# Mutations in a minibinder against D-inositol-3-phosphate glycosyltransferase

The site on D-inositol-3-phosphate glycosyltransferase posed a problem of nonpolar recognition. Its helices presented mostly aliphatic side chains, along with prolines and a tryptophan, and offered few polar side chains to orient a partner. A helical minibinder of 63 residues had to cover this surface while keeping its own fold. All structures and binding effects here were model predictions, and experiments might show something different.

Target sequence: MTASVTIFHNVVWSRHKGVVFSALHNISASGAIRYSMVQIADTEHDRVGFSDVDYSYHRYPMQKLFDGCYEDVPTMKMIARLTWEVLRTKSDLIVLPGYHRPEYWAMLAACIVTGKRRAVFCDSTARDRPKKLLTSIPKRVFFSLCDGYFGFGERSREYLESLGAKRDKIFVPCQAAAMPGSFSPERALVERVAARAGNPPVFLYVGRLSEEKGIGTLIEAFAGLRRRIPAAKLRIVGTGPMADALHAKVADLELGDAVTFAGSLQDEPLTREYYGATCMVLPSYSEPWGLVVNEALAHGCPAVVSESCGCVPELVIDGVSGYAFTAGDVAGLQRTMLKAMEAFADAGGTAHRCMDVIRRFDPPSAAANIARGCALMLSD

Starting binder sequence: SLTEREQEQLRQIIAALMESGSDELMMAFIAFLEGFYDLFDDSLKASFEELKEDYEEAKRNAQ

Folding the sequences together gives this model.
Amino acid sequence: MTASVTIFHNVVWSRHKGVVFSALHNISASGAIRYSMVQIADTEHDRVGFSDVDYSYHRYPMQKLFDGCYEDVPTMKMIARLTWEVLRTKSDLIVLPGYHRPEYWAMLAACIVTGKRRAVFCDSTARDRPKKLLTSIPKRVFFSLCDGYFGFGERSREYLESLGAKRDKIFVPCQAAAMPGSFSPERALVERVAARAGNPPVFLYVGRLSEEKGIGTLIEAFAGLRRRIPAAKLRIVGTGPMADALHAKVADLELGDAVTFAGSLQDEPLTREYYGATCMVLPSYSEPWGLVVNEALAHGCPAVVSESCGCVPELVIDGVSGYAFTAGDVAGLQRTMLKAMEAFADAGGTAHRCMDVIRRFDPPSAAANIARGCALMLSD
Amino acid sequence: SLTEREQEQLRQIIAALMESGSDELMMAFIAFLEGFYDLFDDSLKASFEELKEDYEEAKRNAQ
């Protein structure tokens, strides 16, 4: 008898989850476990204006419960529908999308009364949110009632352990960056080497232009770096509420000839940015993982990443794939950017090392970790 | 019927709901759990009745 798992996820908008669930479906084609993938809605209010929902990243049989934005569904309707789906499924294991919403608690209760095992995706770390014992008591209860946990990496594991999860029930890494269908590591290596061929240093930021991303620190560090390396350029890819303030800072520092705001980019234009950059910089004060670092490394582009980013222990290996620095430390970032220029001057060798690091964090690897966790929970 | 473990797990959820102070969440759980009341042991029934009393008091105070 084939065991079955129902996986719930909040929105189709996540291309990253789309490629991981697609890889999981591929693994299950001849396996002992059958997966049913349920997407709750299309998108969230915070995602409107960044990119369209692209169903092509979801190559698995999908059940979608609601059209449009998650937040437009009344909470009681959401509770009723999700509880009903848990009650009616014949799956032995339910994977919950998270723990922060009342409907996820209702799903947990439904699992308990129907004797189903449950796992949960966790994308938070202690570094991302200060731990306060009194405010963490409901989370401790939620996690103590789950049979397993799927996280991003070691910092997610540490956070889950601090809330009472057993280490042997925590499976990481369970997320990966989505790459376009045309992407291949072999082509990326060739393109990367060609794009860097003797060109001046280019630093790249990719992401939302919001306060927690610390882009002001990067602009100030770049100003200092440029006094030593006048040919250096900075490219800023993205949009967000800080855009006007960041433009003003560039003007105040007289960097208009060196700093480019490229707007929101996707697919081939974004790929060309990663190929052309000496390294990318992710200077965030708060970042649960930093999947843009996965993207950069997959394109052979090393990363200078603030220590507060969740991906640092796994993806940012000094002198190999990047360097870490302290968030907000302008002088430290400047020194680290200069070090990265020298260390990563050999584009081909650097690209090989970056690609080696990220191989363990690709969609098939994340899917394999989810499948292993599901198998262990079902055998228990 | 519910195992002893399941009964304890539901008591833990009820305690967390009462601590949360969320009327909407409490109402959802009361409606859901009422359908399974006959499966509860005496301790869980007591916890569930406490939740219902807490919700009704909160509802009256909001009017």
């Amino acid at each position: 008898m084939t065991a079955s798992v129902t996986i719930f996820h909040n929105v189709v908008w996540s291309r990253h989850k789309g490629v991981v669930f697609s890889a999981l479906h591929n693994i299950s084609a001849s396996g002992a476990i059958r997966y049913s993938m349920v997407q709750i809605a299309d998108t969230e209010h915070d995602r409107v204006g960044f990119s369209d929902v692209d169903y092509s990243y979801h190559r698995y049989p999908m059940q979608k419960l609601f059209d449009g934005c998650y937040e437009d569904v009344p909470t009681m309707k959401m509770i009723a529908r999700l509880t009903w789906e848990v009650l009616r499924t014949k799956s032995d294991l339910i994977v919950l999308p998270g723990y922060h919403r009342p409907e996820y608690w209702a799903m947990l209760a439904a699992c308990i009364v129907t004797g189903k095992r449950r796992a949960v995706f966790c994308d938070s770390t202690a570094r991302d949110r200060p731990k306060k014992l009194l405010t963490s008591i409901p989370k401790r209860v939620f996690f103590s009632l789950c049979d397993g946990y799927f996280g991003f990496g070691e910092r997610s594991r540490e956070y889950l352990e601090s809330l009472g999860a057993k280490r042997d029930k925590i499976f990481v890494p369970c997320q990966a960056a989505a790459m376009p269908g045309s992407f291949s590591p072999e082509r990326a290596l060739v393109e990367r080497v060609a794009a860097r061929a003797g060109n001046p240093p280019v630093f790249l930021y990719v992401g939302r232009l919001s306060e927690e991303k610390g882009i002001g620190t990067l602009i100030e560090a770049f100003a200092g770096l440029r006094r030593r390396i006048p040919a250096a350029k900075l490219r800023i890819v993205g949009t967000g509420p800080m855009a006007d303030a960041l433009h003003a800072k560039v003007a105040d520092l007289e960097l208009g000839d060196a700093v480019t705001f490229a707007g929101s980019l996707q697919d081939e234009p974004l790929t060309r940015e990663y190929y052309g950059a000496t390294c990318m910089v992710l200077p965030s004060y708060s970042e649960p993982w930093g999947l843009v670092v996965n993207e950069a490394l997959a394109h052979g582009c090393p990363a200078v990443v603030s220590e507060s980013c969740g991906c640092v222990p796994e993806l940012v290996i000094d002198g190999v794939s990047g360097y870490a620095f302290t968030a907000g430390d302008v002088a430290g970032l400047q020194r680290t950017m200069l070090k990265a220029m020298e260390a990563f001057a050999d584009a081909g060798g650097t690209a090989h090392r970056c690609m080696d690091v990220i191989r363990r964090f690709d969609p098939p690897s994340a899917a394999a970790n989810i499948a292993r966790g599901c198998a262990l929970m079902l055998s228990d | 019927s519910l195992t002893e473990r399941e009964q304890e797990q539901l008591r833990q959820i009820i305690a967390a709901l009462m601590e949360s102070g969320s009327d909407e969440l409490m109402m959802a759980f009361i409606a859901f759990l009422e359908g399974f009341y006959d499966l509860f042991d005496d301790s869980l029934k007591a916890s569930f009745e406490e939740l219902k009393e807490d919700y009704e008091e909160a509802k009256r105070n909001a009017q």

The binder's first helix lay against target residues including I112, V113 and L145, while its second ran from target M76 and P102 toward L87. Each round mutated the parent sequence, meaning the best design up to that point, and was compared with it.

## 1. E to A at position 19 and S to F at position 47

Binder E19, in the first helix, only grazed target I137, and binder S47, in the third, had no lasting contact with the target. With both mutations in place, predicted binding fell, and the parent sequence was retained.

The variant could not be placed reliably on the target, so its contacts offered no explanation. Neither mutation could be blamed individually.

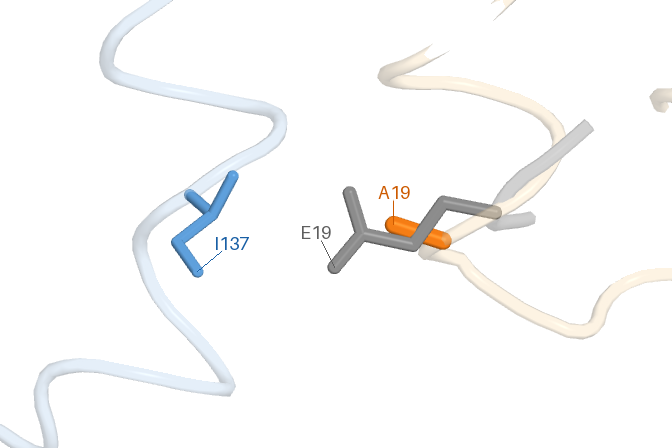
E to A at binder position 19, with the old side chain in gray, the new one in orange and target I137 in blue. These views use one predicted model apiece and draw its polar contacts as dashes; a bond that most other predictions lack is treated as absent in the text.

## 2. F to I at position 29

Binder F29, in the second helix, rested against target W105, A106 and A109. Predicted affinity following the mutation to isoleucine turned out much higher, and this variant became the parent sequence.

Binder I29 touched only W105, but binder I13 and L17 now also reached that tryptophan, and binder M27 reached target I79. The smaller side chain probably let both helices settle against the target where the rigid ring had held them off.

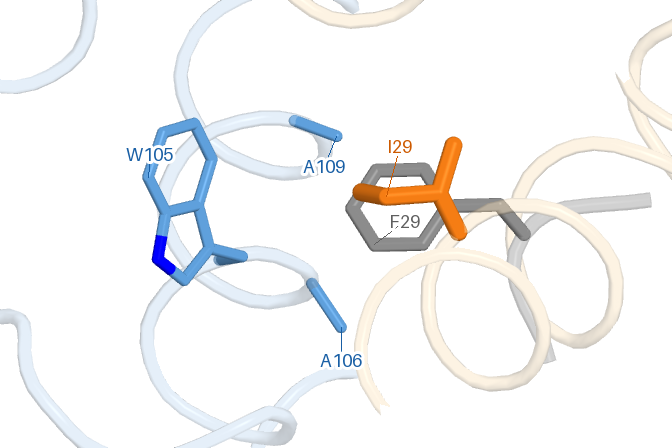
F to I at binder position 29, beside target W105, A106 and A109.

## 3. D to I at position 23

Binder D23, early in the second helix, made no persistent contact with the target. Isoleucine here was predicted to be favorable for binding and was carried forward.

The new side chain did not engage the target either, although neighboring binder E24 gained contact with target P102. The benefit was presumably indirect, perhaps arising from removal of a charge or a small adjustment of the helix end.

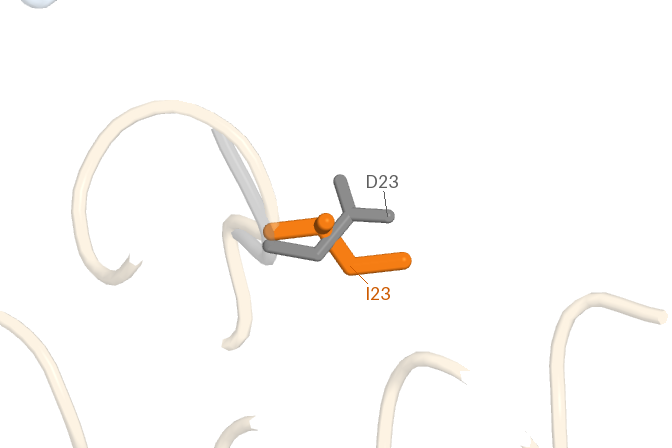
D to I at binder position 23, with no target residue near enough to be drawn.

## 4. S to M at position 20

Binder S20, late in the first helix, sat against target P138. The mutation to methionine was a large loss for computed binding and was dropped.

Methionine kept the P138 contact and extended to target W105, while binder L17 lost W105 and binder M27 lost target I79. The long side chain may have wedged into a space suited to a small one, disturbing the fit of both helices.

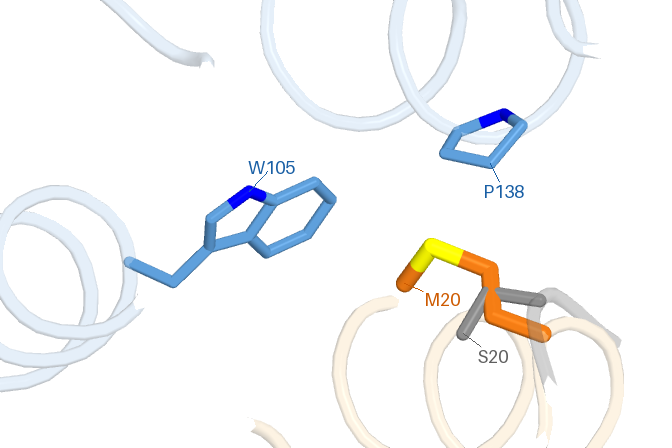
S to M at binder position 20, beside target W105 and P138.

## 5. L to Y at position 2

Binder L2, in the loop before the first helix, leaned on target V113. With tyrosine in its place, modelled binding fell, so leucine stayed.

Tyrosine still touched V113, and the contacts alone did not explain the decline. A flat ring with a polar hydroxyl may have matched the valine less well than leucine did.

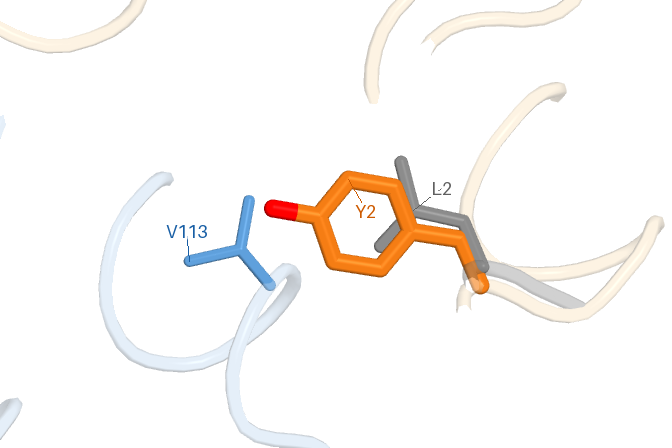
L to Y at binder position 2, beside target V113.

## 6. L to K at position 2

The same binder leucine, lying against target V113, was next replaced by lysine. Predicted affinity following this mutation was lower, and the parent sequence stood.

Lysine gave up V113 and only brushed G115 in a target loop. Its charged end probably preferred solvent, which would have drawn the side chain off the nonpolar patch.

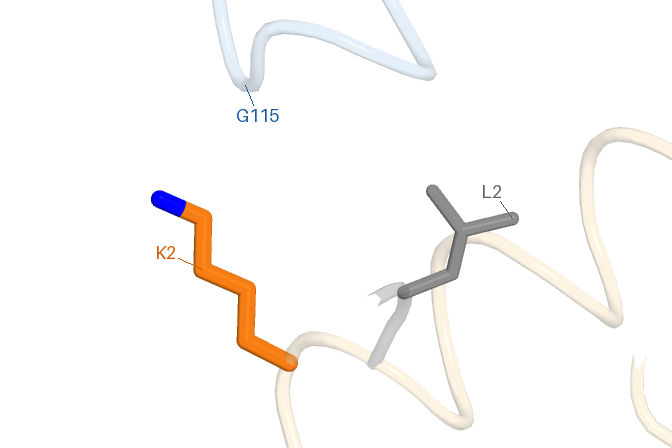
L to K at binder position 2, near target G115, with the old binder overlaid on the new pose.

## 7. E to R at position 6 and F to W at position 32

Binder E6, in the first helix, touched target I112. Binder F32, in the second, lay among target T83, L87, A109, A110 and V113. Together the mutations were unfavorable for predicted binding, and neither was kept.

Both new residues preserved those contacts and added hydrogen bonds, arginine to the V113 backbone and tryptophan to T83. Binder I13 gained target I112 and binder A16 gained target W105, but binder M27 lost target I79. The indole's bulk, or a positive charge in the vicinity of target R118, might have outweighed the gains, although the pairing left the cause unresolved.

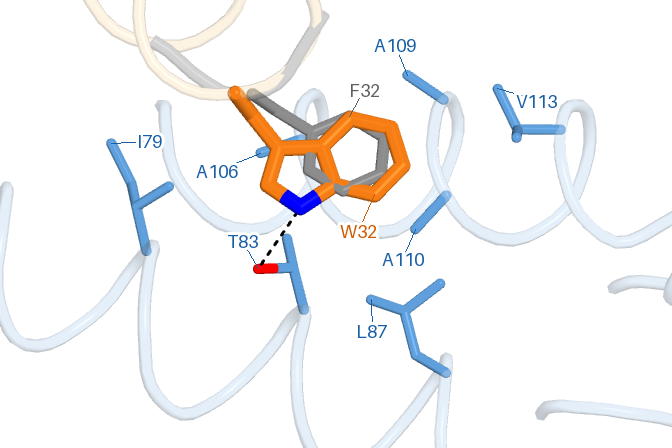
F to W at binder position 32, among target I79, T83, L87, A106, A109, A110 and V113.

## 8. E to F at position 19

In the parent sequence, binder E19 now rested on target I137. The mutation to phenylalanine was essentially binding-neutral in the prediction and was not adopted.

The ring met the same isoleucine and gained no further partner. This position probably lay at the rim, where the methylene groups of glutamate already supplied what nonpolar contact was useful.

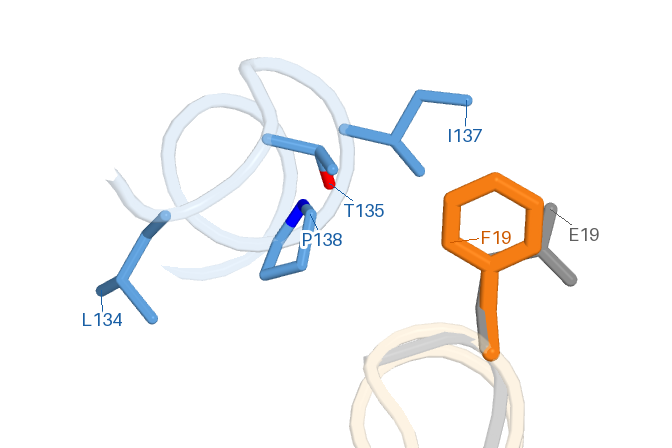
E to F at binder position 19, near target L134, T135, I137 and P138.

## 9. E to Q at position 6 and L to A at position 17

Within the binder's first helix, E6 contacted target I112 and L17 contacted target W105. With glutamine and alanine in place, predicted binding rose, and both entered the parent sequence.

Glutamine stayed against I112 and hydrogen bonded to the backbone of target I112 and V113, while alanine had no stable target contact. Binder A16 gained W105, binder I13 traded W105 for I112, and binder F32 lost V113. An amide can donate hydrogen bonds to backbone carbonyls, as a carboxylate cannot, and alanine may have made room around the tryptophan. Either mutation, or both, could have produced the gain.

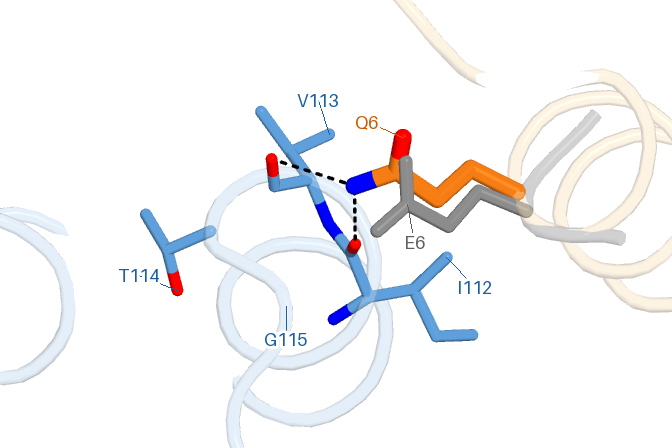
E to Q at binder position 6, beside target I112, V113, T114 and G115.

## 10. E to I at position 19 and F to Y at position 32

Binder E19 lay against target I137 and P138, and binder F32 against target T83, L87, A109 and A110. Computed affinity following the two mutations turned out about unchanged, so the parent sequence remained.

Isoleucine reproduced the glutamate's contacts. Tyrosine held on to T83, A109 and A110, but both it and binder F36 lost L87. Both positions appeared tolerant, though opposing effects could have cancelled.

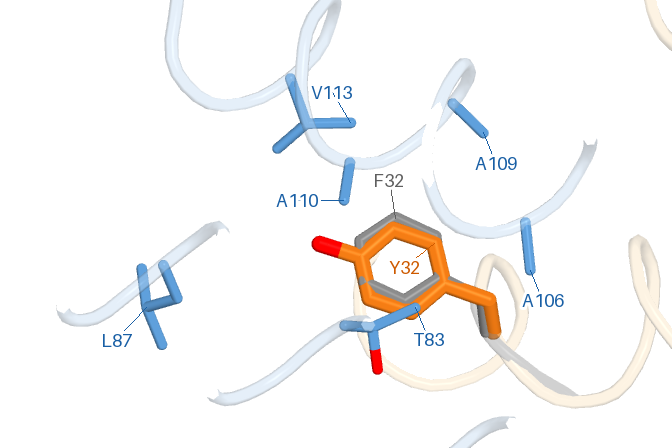
F to Y at binder position 32, among target T83, L87, A106, A109, A110 and V113.

## 11. Q to T at position 6

Binder Q6 touched target I112 and hydrogen bonded to the backbone there and at target V113. Threonine was predicted to be roughly neutral for binding, and glutamine was retained.

Threonine kept the I112 contact without the hydrogen bonds, and binder L2 slipped off V113. Those bonds therefore seemed dispensable, suggesting that the gain in round 9 owed more to removing the glutamate's charge or shortening binder residue 17.

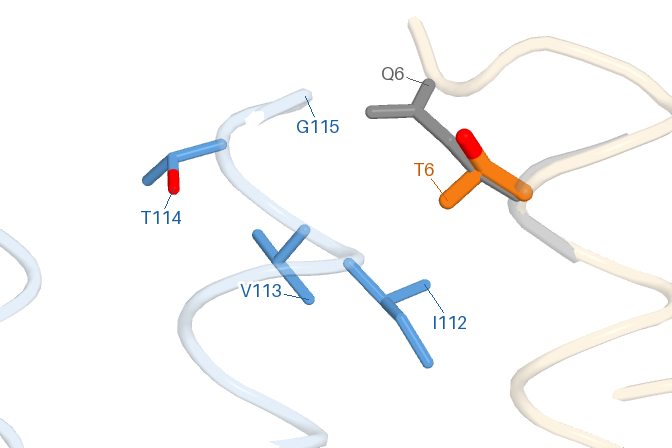
Q to T at binder position 6, beside target I112, V113, T114 and G115.

## 12. Q to V at position 9

Binder Q9, in the first helix, sat against target I112 and L145. The mutation to valine was modelled as close to binding-neutral and was not carried forward.

Valine met the same residues, although binder I13 lost I112. Nonpolar contact, which either side chain could supply, probably mattered more here than the amide.

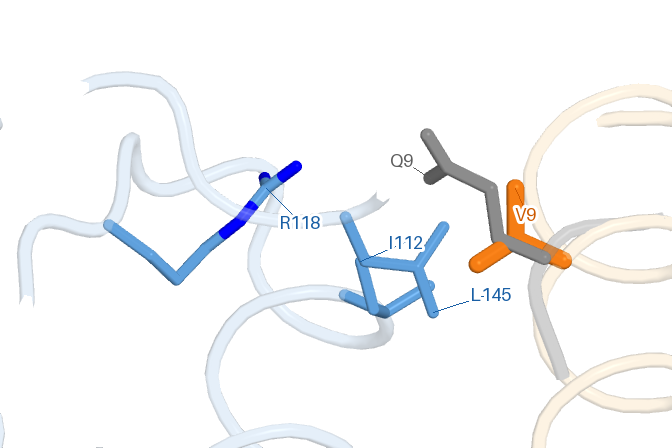
Q to V at binder position 9, near target I112, R118 and L145.

## 13. F to I at position 32

The ring of binder F32 spanned target T83, L87, A109 and A110. With isoleucine in place, predicted binding stayed about level, and phenylalanine was kept.

Isoleucine retained T83 and A110 and exchanged the others for target A106. Binder M27 lost target I79, and binder A31 lost target M76. The patch apparently accepted more than one hydrophobic arrangement and did not require an aromatic ring.

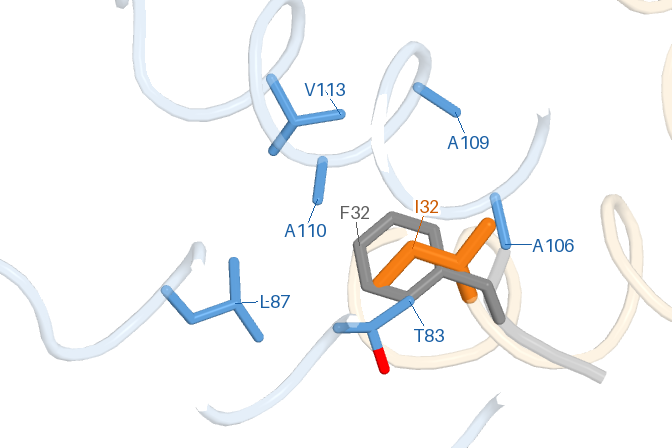
F to I at binder position 32, among target T83, L87, A106, A109, A110 and V113.

## 14. M to I at position 27

Binder M27, in the second helix, reached target M76 and I79. Predicted affinity following the mutation to isoleucine was about the same, leaving the parent sequence as it was.

The shorter, branched side chain only skimmed M76. The methionine's contacts thus seemed to contribute little, and their loss in rounds 4 and 7 was unlikely to explain those declines alone.

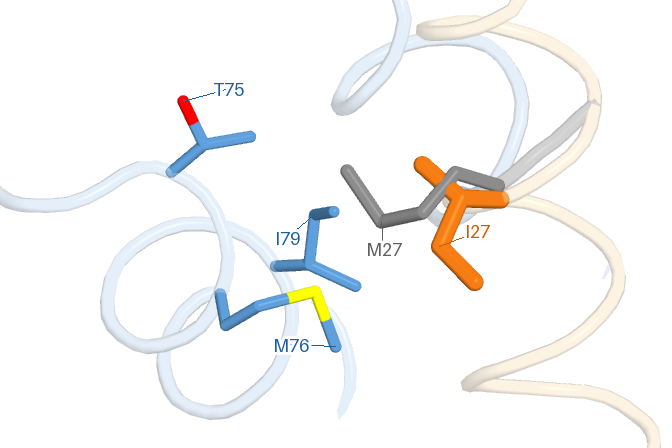
M to I at binder position 27, near target T75, M76 and I79.

## The best design and what the target favored

The best design came from round 9 and was predicted to bind far better than the start. It carried E to Q at position 6, L to A at position 17, D to I at position 23 and F to I at position 29.

Final binder sequence: SLTERQQEQLRQIIAAAMESGSIELMMAIIAFLEGFYDLFDDSLKASFEELKEDYEEAKRNAQ

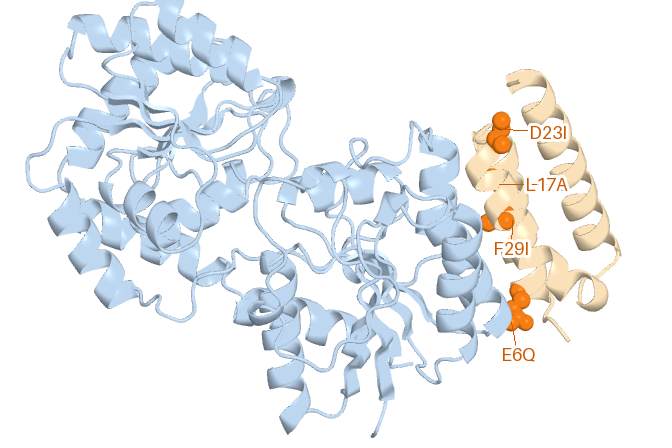
The whole final complex, with the target in pale blue, the binder in pale orange and side chains that differ from the start as orange spheres.

The predictions favored a closely fitted, largely nonpolar face built from two helices. Binder L10 and I13 covered target A109 and I112, binder A16, L25 and I29 surrounded target W105, and binder F32 and F36 covered the area around target L87. Of these binder positions, only 29 and 32 were varied, so the case for the others rested on contacts alone.

On the binder, the clearest predicted preferences were isoleucine over phenylalanine at position 29 and serine over methionine at position 20, both consistent with limited room near target W105. Leucine was favored at position 2, isoleucine over aspartate at position 23, and glutamine at position 6 together with alanine at position 17. Threonine served about as well at position 6, as did valine at 9, phenylalanine at 19 and isoleucine at 27 or 32.

The predictions argued against tyrosine or lysine at binder position 2, alanine at 19 paired with phenylalanine at 47, and arginine at 6 paired with tryptophan at 32. Added hydrogen bonds were no reliable guide to predicted binding, and the largest effects favored avoiding excess bulk beside the target's tryptophan.